Designing a minibinder against a PIN domain protein

The target is a PIN domain-containing protein from Alphaproteobacteria, possibly one domain of a larger protein. Every structure and binding effect described here is computed, not measured.

Target sequence: MAAFVDTNVLLYLISADTRKAAIAEEVLRTGGHVSVQNLAEMTAVCRRKAKMDWEEIEAVRSLVRQQCKVHPLTVSVHNRAFAIAAQTGYSIYDAQILAAAAKAGCGVVLSEDMHDGHDLSALGLPVVIRNPFVGGSQ

Starting binder, 80 residues: SLIDRLNRLRPFRFPDFSFFRIALLRELQELMREAYETGDRRAYNEAYRFFLRELRALRRFRREFGSDPREDVRELRGER

Co-folded model of the target and the binder:
């Protein structure tokens, strides 16, 4: 099943939390979809919070690019995201991920920070949000 | 195999251990790409596991990294 993967899930690839890291690794092993926004956010967190140098970040970034199809952040994706944010109260950043997932034909967005189980089909967006870490100690 | 990949790195003179590890990660990615292209799922999974193990070892000095990705992303975005 093709899933769109949010930035917080990707960051577990470098996390000391071994349980959640293993779950994130399995998500990427089976393949996935991400936005350029997810790559940019991951890079910025790795640089500013994890203090990784550019070669270390490239190792993680290149893994994500190899395991996932990377989707552009376009005006049309942003326009749809704006409407989603206005309707749901999700941040524009979360809404952009949801809009990108719908455009990519992904029925599932994997995220720890959005509302687990939220099915947005009633808003015309055939996407459900799932937290891949639930059922354990979050 | 990992040993085959290490043997291919031997002609290259590496200035330090960090450089060697980055080169190793690249070779493991090539292994994964090759295994994917040929449909060799076992080789792919093996290379993937080794890659992740080496990636985690690479960031060992970063063990003090904040461990809440949700908050890290929110802070980056300026969200509360």
């Amino acid at each position: 099943m093709a899933a769109f993967v949010d930035t917080n899930v990707l960051l577990y690839l470098i996390s000391a939390d071994t349980r959640k890291a293993a779950i994130a690794e399995e998500v990427l092993r089976t393949g996935g979809h991400v936005s350029v926004q997810n790559l940019a956010e991951m890079t910025a967190v790795c640089r500013r919070k994890a203090k990784m140098d550019w070669e270390e970040i490239e190792a993680v970034r290149s893994l994500v690019r190899q395991q996932c199809k990377v989707h552009p952040l376009t005006v049309s994706v942003h326009n749809r995201a704006f409407a989603i944010a206005a309707q749901t109260g999700y941040s524009i950043y979360d809404a952009q991920i949801l809009a990108a997932a719908a455009k990519a034909g992904c029925g599932v967005v994997l995220s720890e920070d959005m509302h687990d189980g939220h099915d947005l089909s009633a808003l015309g967006l055939p996407v459900v949000i799932r937290n891949p870490f639930v059922g354990g100690s979050q | 195999s990992l040993i085959d990949r290490l043997n291919r790195l031997r002609p290259f003179r590496f200035p330090d251990f960090s450089f060697f590890r980055i080169a190793l990660l690249r070779e493991l990615q090539e292994l994964m790409r090759e295994a994917y292209e040929t449909g060799d799922r076992r080789a792919y999974n093996e290379a993937y596991r080794f890659f992740l193990r080496e990636l985690r070892a690479l960031r060992r000095f970063r063990r003090e990294f904040g461990s809440d990705p949700r908050e890290d992303v929110r802070e980056l975005r300026g969200e509360r």

The binder meets a mostly helical surface. Its second helix lies by target Glu55, Ser62 and Gln66, and its third runs past target Ile14, Glu25, Arg29 and Leu63. A loop then leads to the fourth helix, which reaches target Tyr12, Val45 and several charged residues. Each design is built on, and compared with, the reference, meaning the best design so far.

How does isoleucine in place of Met32, in the binder's second helix, affect recognition of the target?

Prediction: Recognition looks essentially the same. Methionine rests against target Gln66, while the shorter, branched isoleucine only grazes target Gln66 and Gln67. The methionine's contact seems to contribute little. The starting design remains the reference.

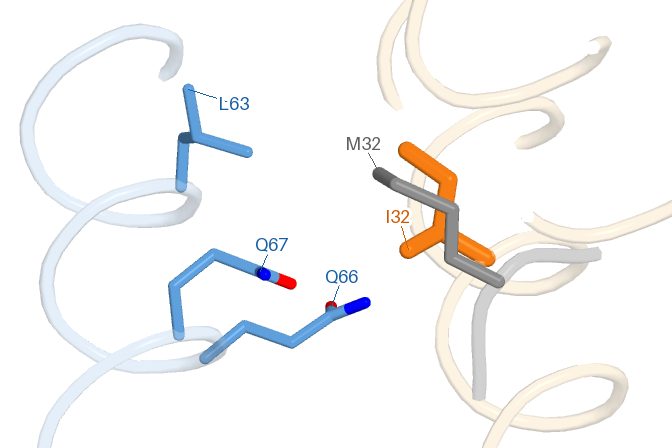
Isoleucine in place of Met32 near target Leu63, Gln66 and Gln67, with the old side chain gray, the new one orange and target residues blue. These views use one predicted model apiece and draw its polar contacts as dashes; the text counts only contacts that most of the models share.

Does arginine in place of Leu52, in the binder's third helix, reduce binding?

Prediction: Yes, it reduces it. Leucine lies against target Glu25. Arginine might seem a natural partner for that acid, but the complex can no longer be modelled reliably. The site may prefer a compact nonpolar group to a long charged one. Leucine stays.

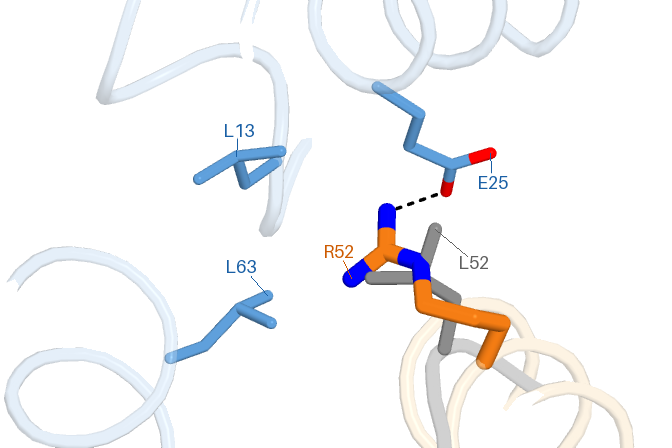
Arginine in place of Leu52, with target Leu13, Glu25 and Leu63.

Does methionine in place of Arg59, late in the binder's third helix, leave the target bound more firmly than the reference does?

Prediction: Yes, far more firmly. Arginine touches target Ile14 and Ser15 and hydrogen bonds to the Ile14 backbone. Methionine gives up that bond and nestles between target Ile14 and Met52. These greasy neighbours probably suit a flexible, uncharged side chain, which spares the cost of burying a charge. Elsewhere, binder Leu52 gains contact with target Leu13, and binder Met32 shifts to target Leu63. This design becomes the reference.

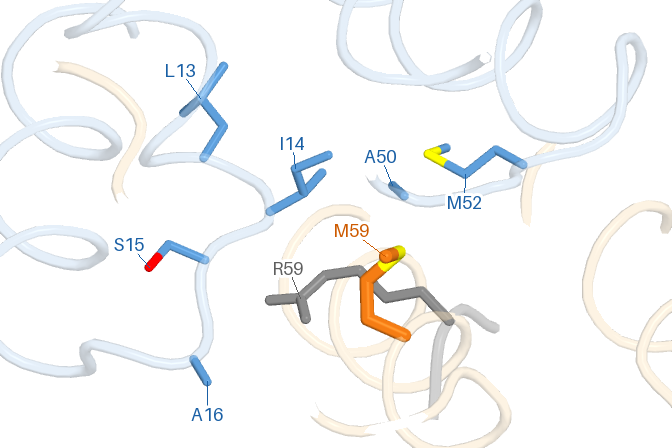
Methionine in place of Arg59, with target Leu13, Ile14, Ser15, Ala16, Ala50 and Met52.

What does isoleucine in place of Leu55, in the binder's third helix, do to recognition?

Prediction: Recognition is about the same. Both side chains sit against target Ile14 and Val60, so this nonpolar patch appears to accept either isomer. The reference keeps leucine.

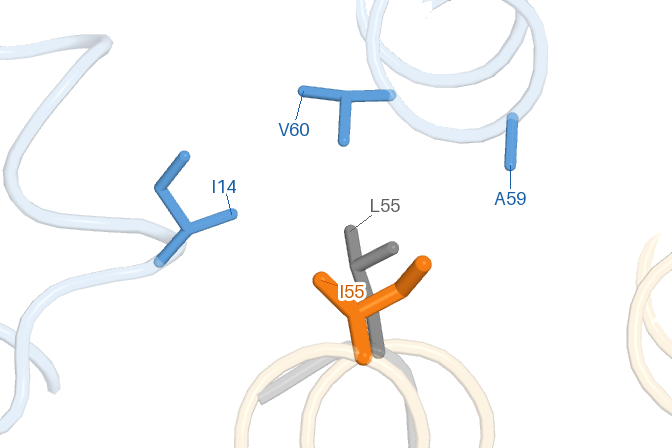
Isoleucine in place of Leu55, with target Ile14, Ala59 and Val60.

Does tryptophan in place of Phe65, in the loop before the binder's fourth helix, weaken binding?

Prediction: No, binding holds. Phenylalanine contacts target Lys49 and Ala50, and tryptophan keeps only Ala50. The larger ring seems to be tolerated without offering any gain, and it is not adopted.

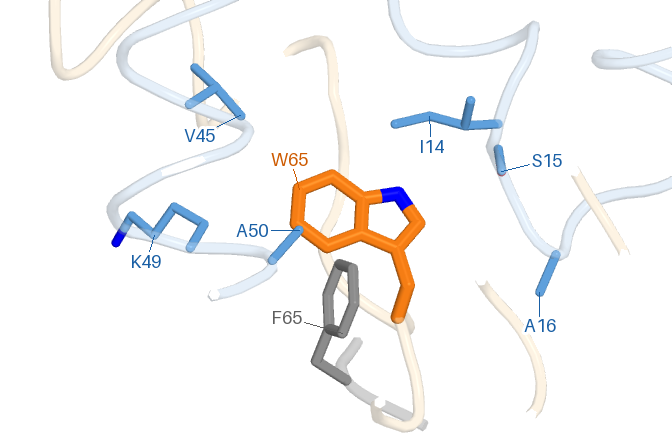
Tryptophan in place of Phe65, the old binder laid onto the new pose, with target Ile14, Ser15, Ala16, Val45, Lys49 and Ala50.

Is the target held more firmly with aspartate in place of Tyr48, in the binder's third helix?

Prediction: No, far less firmly. Tyrosine lies among target Glu25, Leu28, Arg29, Leu63 and Gln67, hydrogen bonding to the backbone of Glu25 and Arg29. With aspartate, no dependable binding arrangement emerges. A short acid presumably cannot fill that space, and it brings negative charge near target Glu25. Tyrosine stays.

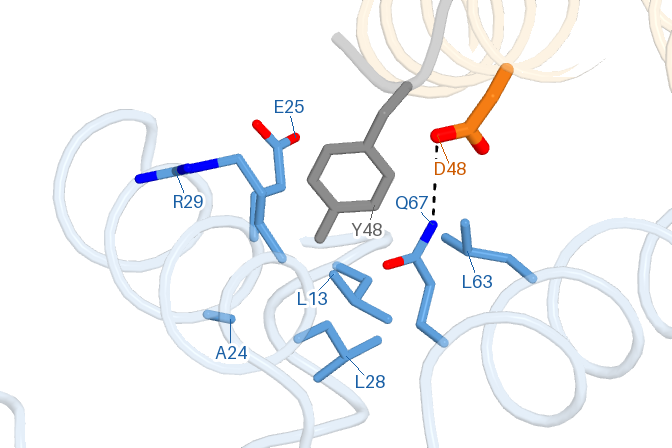
Aspartate in place of Tyr48, with target Leu13, Ala24, Glu25, Leu28, Arg29, Leu63 and Gln67.

How well is the target recognised with serine in place of the binder's Leu55?

Prediction: Recognition suffers greatly. The binder's placement becomes uncertain, and small, polar serine probably leaves target Ile14 and Val60 uncovered. Since isoleucine serves as well as leucine, the requirement appears to be nonpolar bulk. The reference is unchanged.

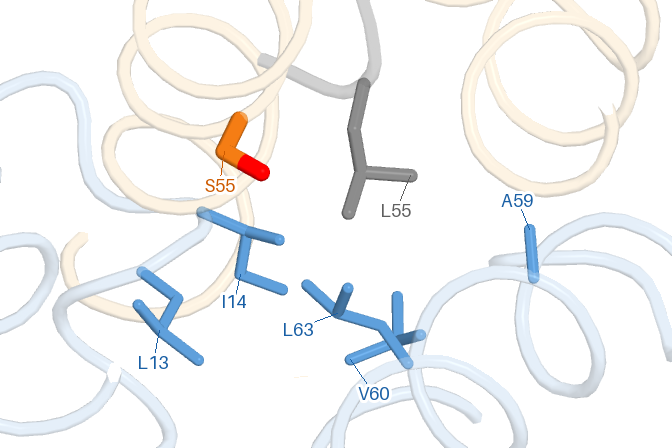
Serine in place of Leu55, the variant laid onto the earlier design's pose, with target Leu13, Ile14, Ala59, Val60 and Leu63.

Do lysine in place of Arg33, in the binder's second helix, and tyrosine in place of Leu58, in its third, together reduce binding?

Prediction: Yes, by a large margin. Lysine, like arginine, only brushes target Gln66, and tyrosine, like leucine, leans on target Glu56. Those contacts do not explain the drop. Elsewhere, binder Leu55 loses target Val60, and hydrogen bonds from binder Asn45 to target Arg29 and binder Arg62 to target Ala50 disappear. The fit may be disturbed, but neither change can be singled out. Both are discarded.

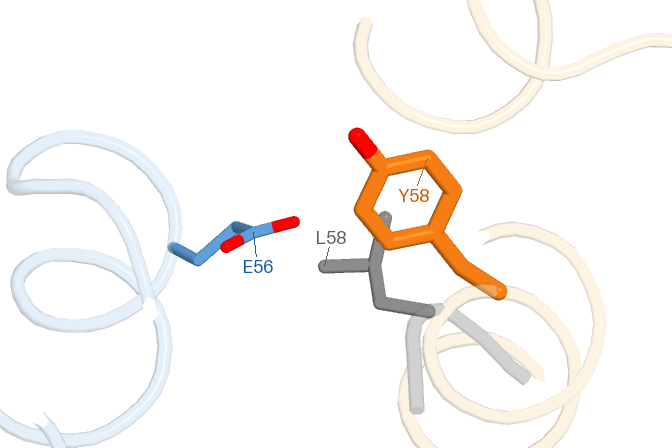
Tyrosine in place of Leu58, with target Glu56.

Does glutamine in place of the binder's Met32 give a firmer hold on the target?

Prediction: No, the hold is about as firm. Glutamine trades methionine's contact with target Leu63 for hydrogen bonds to target Gln66 and Gln67. Such bonds may gain little over bonds to water, and the position seems indifferent among the residues tried. Methionine is retained.

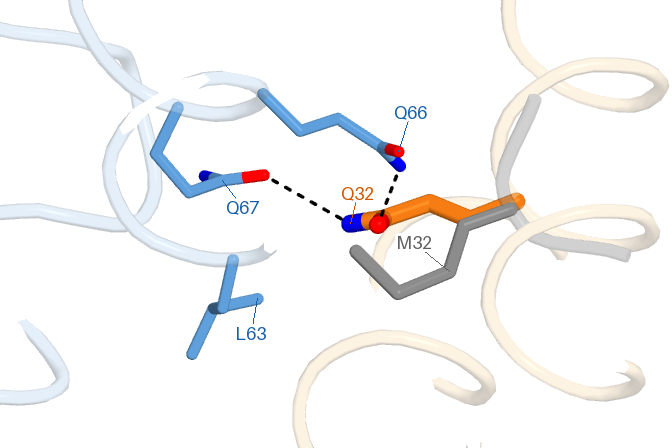
Glutamine in place of Met32, with target Leu63, Gln66 and Gln67.

What is the effect on recognition of glutamate in place of Pro69, at the start of the binder's fourth helix?

Prediction: Recognition suffers. Proline fits against target Asn8, Leu11 and Tyr12. Glutamate keeps Leu11 and Tyr12 and hydrogen bonds to target Ser15, but loses Asn8. The new bond apparently does not make up for a rigid, nonpolar ring, so proline stays.

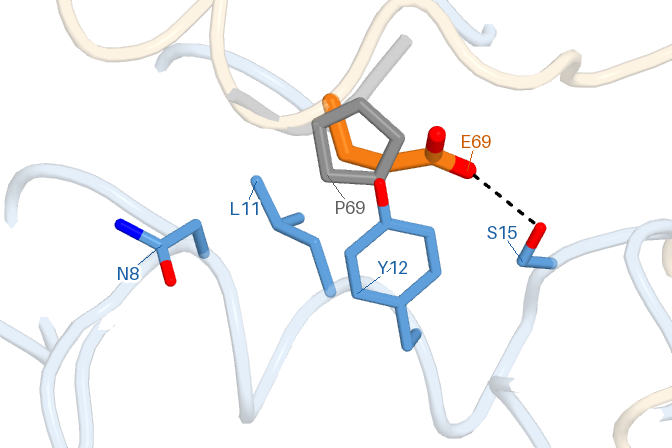
Glutamate in place of Pro69, with target Asn8, Leu11, Tyr12 and Ser15.

Does leucine in place of the binder's Tyr48 reduce binding?

Prediction: Yes, sharply. Leucine still touches target Arg29 and Gln67, but loses Glu25, Leu28, Leu63 and the backbone hydrogen bonds. Taken with the aspartate result, this suggests that the site needs tyrosine's reach, and perhaps its hydroxyl, beyond simple greasiness. The reference stands.

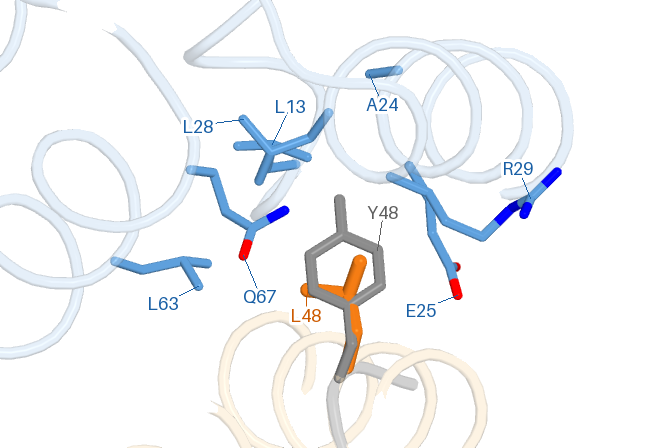
Leucine in place of Tyr48, with target Leu13, Ala24, Glu25, Leu28, Arg29, Leu63 and Gln67.

Is the target bound more firmly with leucine in place of Gln29, in the binder's second helix, and alanine in place of Arg70, in its fourth?

Prediction: Yes, more firmly. Glutamine hydrogen bonds to target Ser62 and Gln66. Leucine gives up those side-chain bonds but stays against both residues, reaches target Leu63, and bonds to Gln66 through its backbone. Alanine keeps arginine's contact with target Asp113 and loses Glu112. Better nonpolar cover of target Leu63 is a plausible cause, though neither change is tested alone. Both enter the new reference.

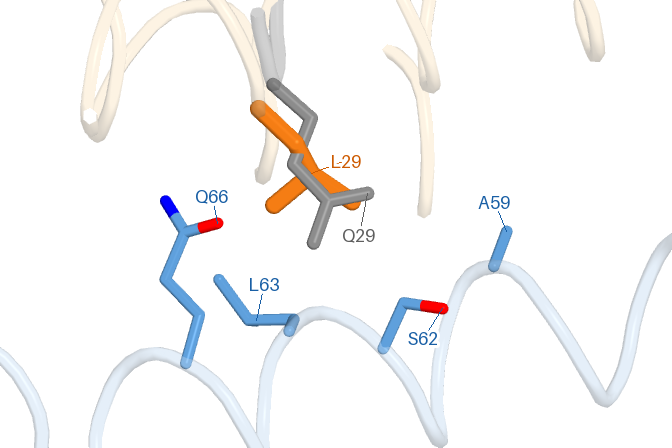
Leucine in place of Gln29, with target Ala59, Ser62, Leu63 and Gln66.

How does isoleucine in place of the binder's Leu52 alter recognition?

Prediction: Recognition improves. Leucine touches target Leu13, Glu25 and Leu63, whereas isoleucine keeps only Glu25, so its own contacts do not explain the gain. Nearby, binder Arg56 exchanges a salt bridge with target Glu25 for hydrogen bonds to the backbone of target Leu13 and Ser15. Binder Phe65 also bonds, backbone to backbone, with target Ala16. Isoleucine may let this stretch settle more favorably. This design is the new reference.

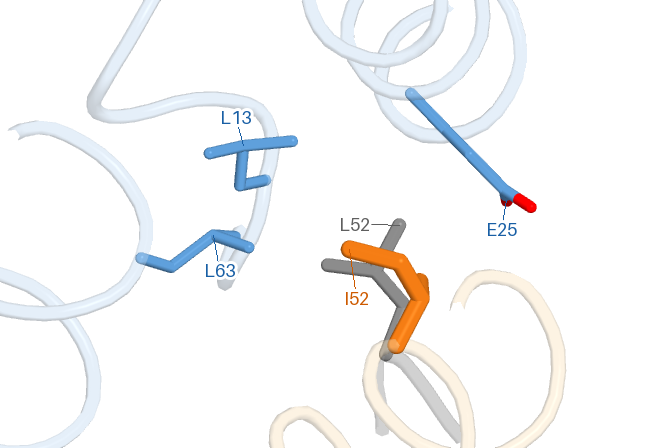
Isoleucine in place of Leu52, with target Leu13, Glu25 and Leu63.

Does leucine in place of Phe19, in the binder's second helix, weaken binding?

Prediction: No, binding holds. Phenylalanine makes no consistent contact with the target, and leucine merely skims target Glu55. The position seems too peripheral for this swap to matter, and phenylalanine remains.

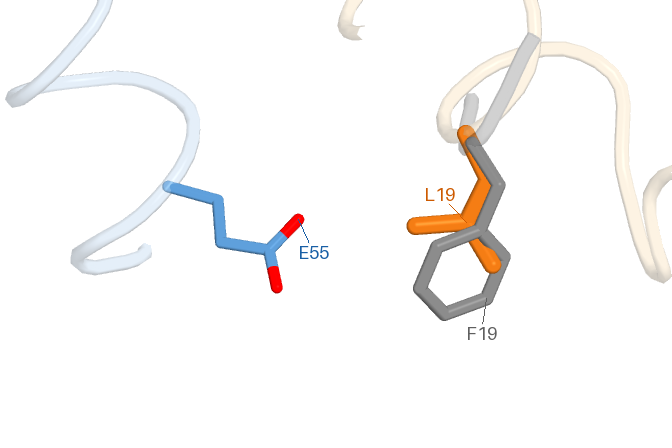
Leucine in place of Phe19, with target Glu55.

Does phenylalanine in place of the binder's Met59 hold the target more firmly?

Prediction: No, less firmly. The ring keeps target Ile14 and Met52 and adds target Glu56 and Val60. However, binder Leu55 loses target Ile14, binder Ile22 loses target Glu56, and binder Tyr48 loses target Gln67. A rigid ring may crowd its neighbours where methionine can bend to fit. Methionine stays.

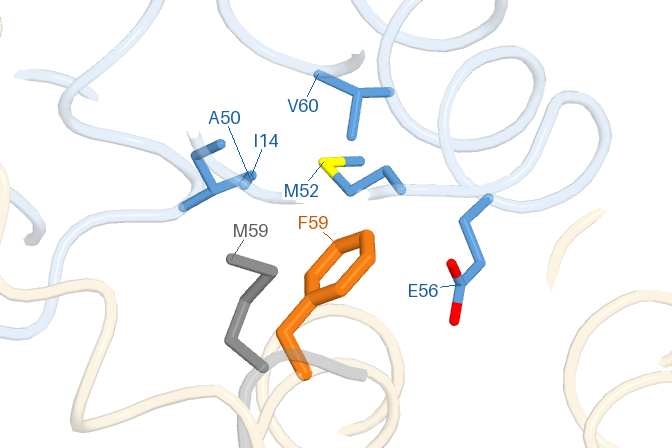
Phenylalanine in place of Met59, with target Ile14, Ala50, Met52, Glu56 and Val60.

What happens to recognition when phenylalanine in place of the binder's Met59 is combined with serine in place of its Phe65?

Prediction: Recognition suffers. Phe59 makes the same contacts as before. In the reference, Phe65 touches target Ile14, Val45, Lys49 and Ala50 and bonds to the Ala16 backbone, while serine finds no lasting partner. Because Phe59 alone is already unfavorable, serine's share of the loss is unclear. Neither change is kept.

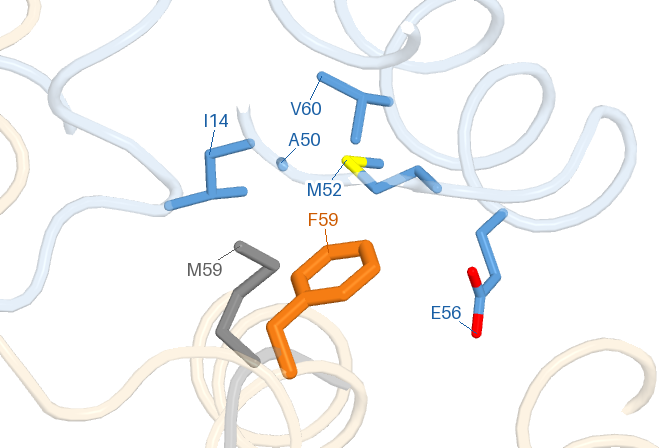
Phenylalanine in place of Met59 in the paired design, with target Ile14, Ala50, Met52, Glu56 and Val60.

Do isoleucine in place of Arg63, in the loop after the binder's third helix, and glycine in place of its Pro69 reduce binding?

Prediction: Yes, they reduce it. Arginine hardly reaches target Ala16, while isoleucine settles against target Ile14 and Ala16. Glycine loses proline's fit against target Asn8, Leu11 and Tyr12, making just a backbone hydrogen bond to Tyr12. Losing the ring could explain the result, as with glutamate, but the two changes cannot be separated here. Both are left out.

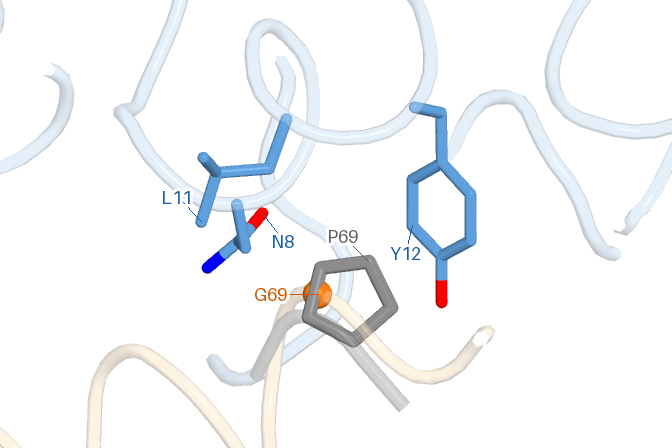
Glycine in place of Pro69, with target Asn8, Leu11 and Tyr12.

The best design overall carries methionine in place of Arg59, leucine in place of Gln29, alanine in place of Arg70 and isoleucine in place of Leu52. It is predicted to bind far better than the starting design, with a confidently modelled interface.

Final sequence: SLIDRLNRLRPFRFPDFSFFRIALLRELLELMREAYETGDRRAYNEAYRFFIRELRALMRFRREFGSDPAEDVRELRGER

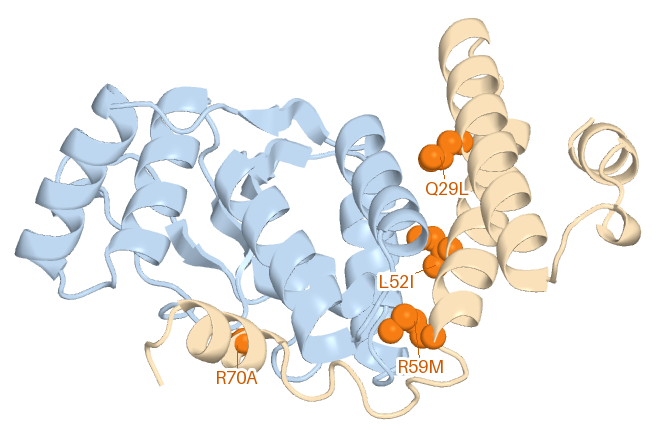
The whole final complex, with the target pale blue, the binder pale orange and side chains that differ from the start as orange spheres.

The predictions favor an interface carried by the binder's third helix. They call for tyrosine at binder position 48, spanning target Glu25, Leu28, Arg29, Leu63 and Gln67, and isoleucine at 52. They also favor leucine or isoleucine at 55, over target Ile14 and Val60, and flexible methionine at 59, between target Ile14 and Met52. Beyond that helix, they prefer proline at binder position 69, against target Leu11 and Tyr12, and Leu29 with Ala70 as a pair. Either aromatic residue tried serves at 65, and positions 19 and 32 look permissive. Modelled salt bridges from binder Arg74, Glu75 and Arg77 pair with target Asp113, Lys49, and Glu41 and Asp94, respectively, though their worth is untested.

The predictions argue against charged residues at binder positions 48, 52, 59 and 69, against smaller side chains at 48 and 55, against phenylalanine at 59, and against combining Lys33 with Tyr58. On this surface they favor well-fitted, largely nonpolar side chains over simply adding bulk or hydrogen bonds.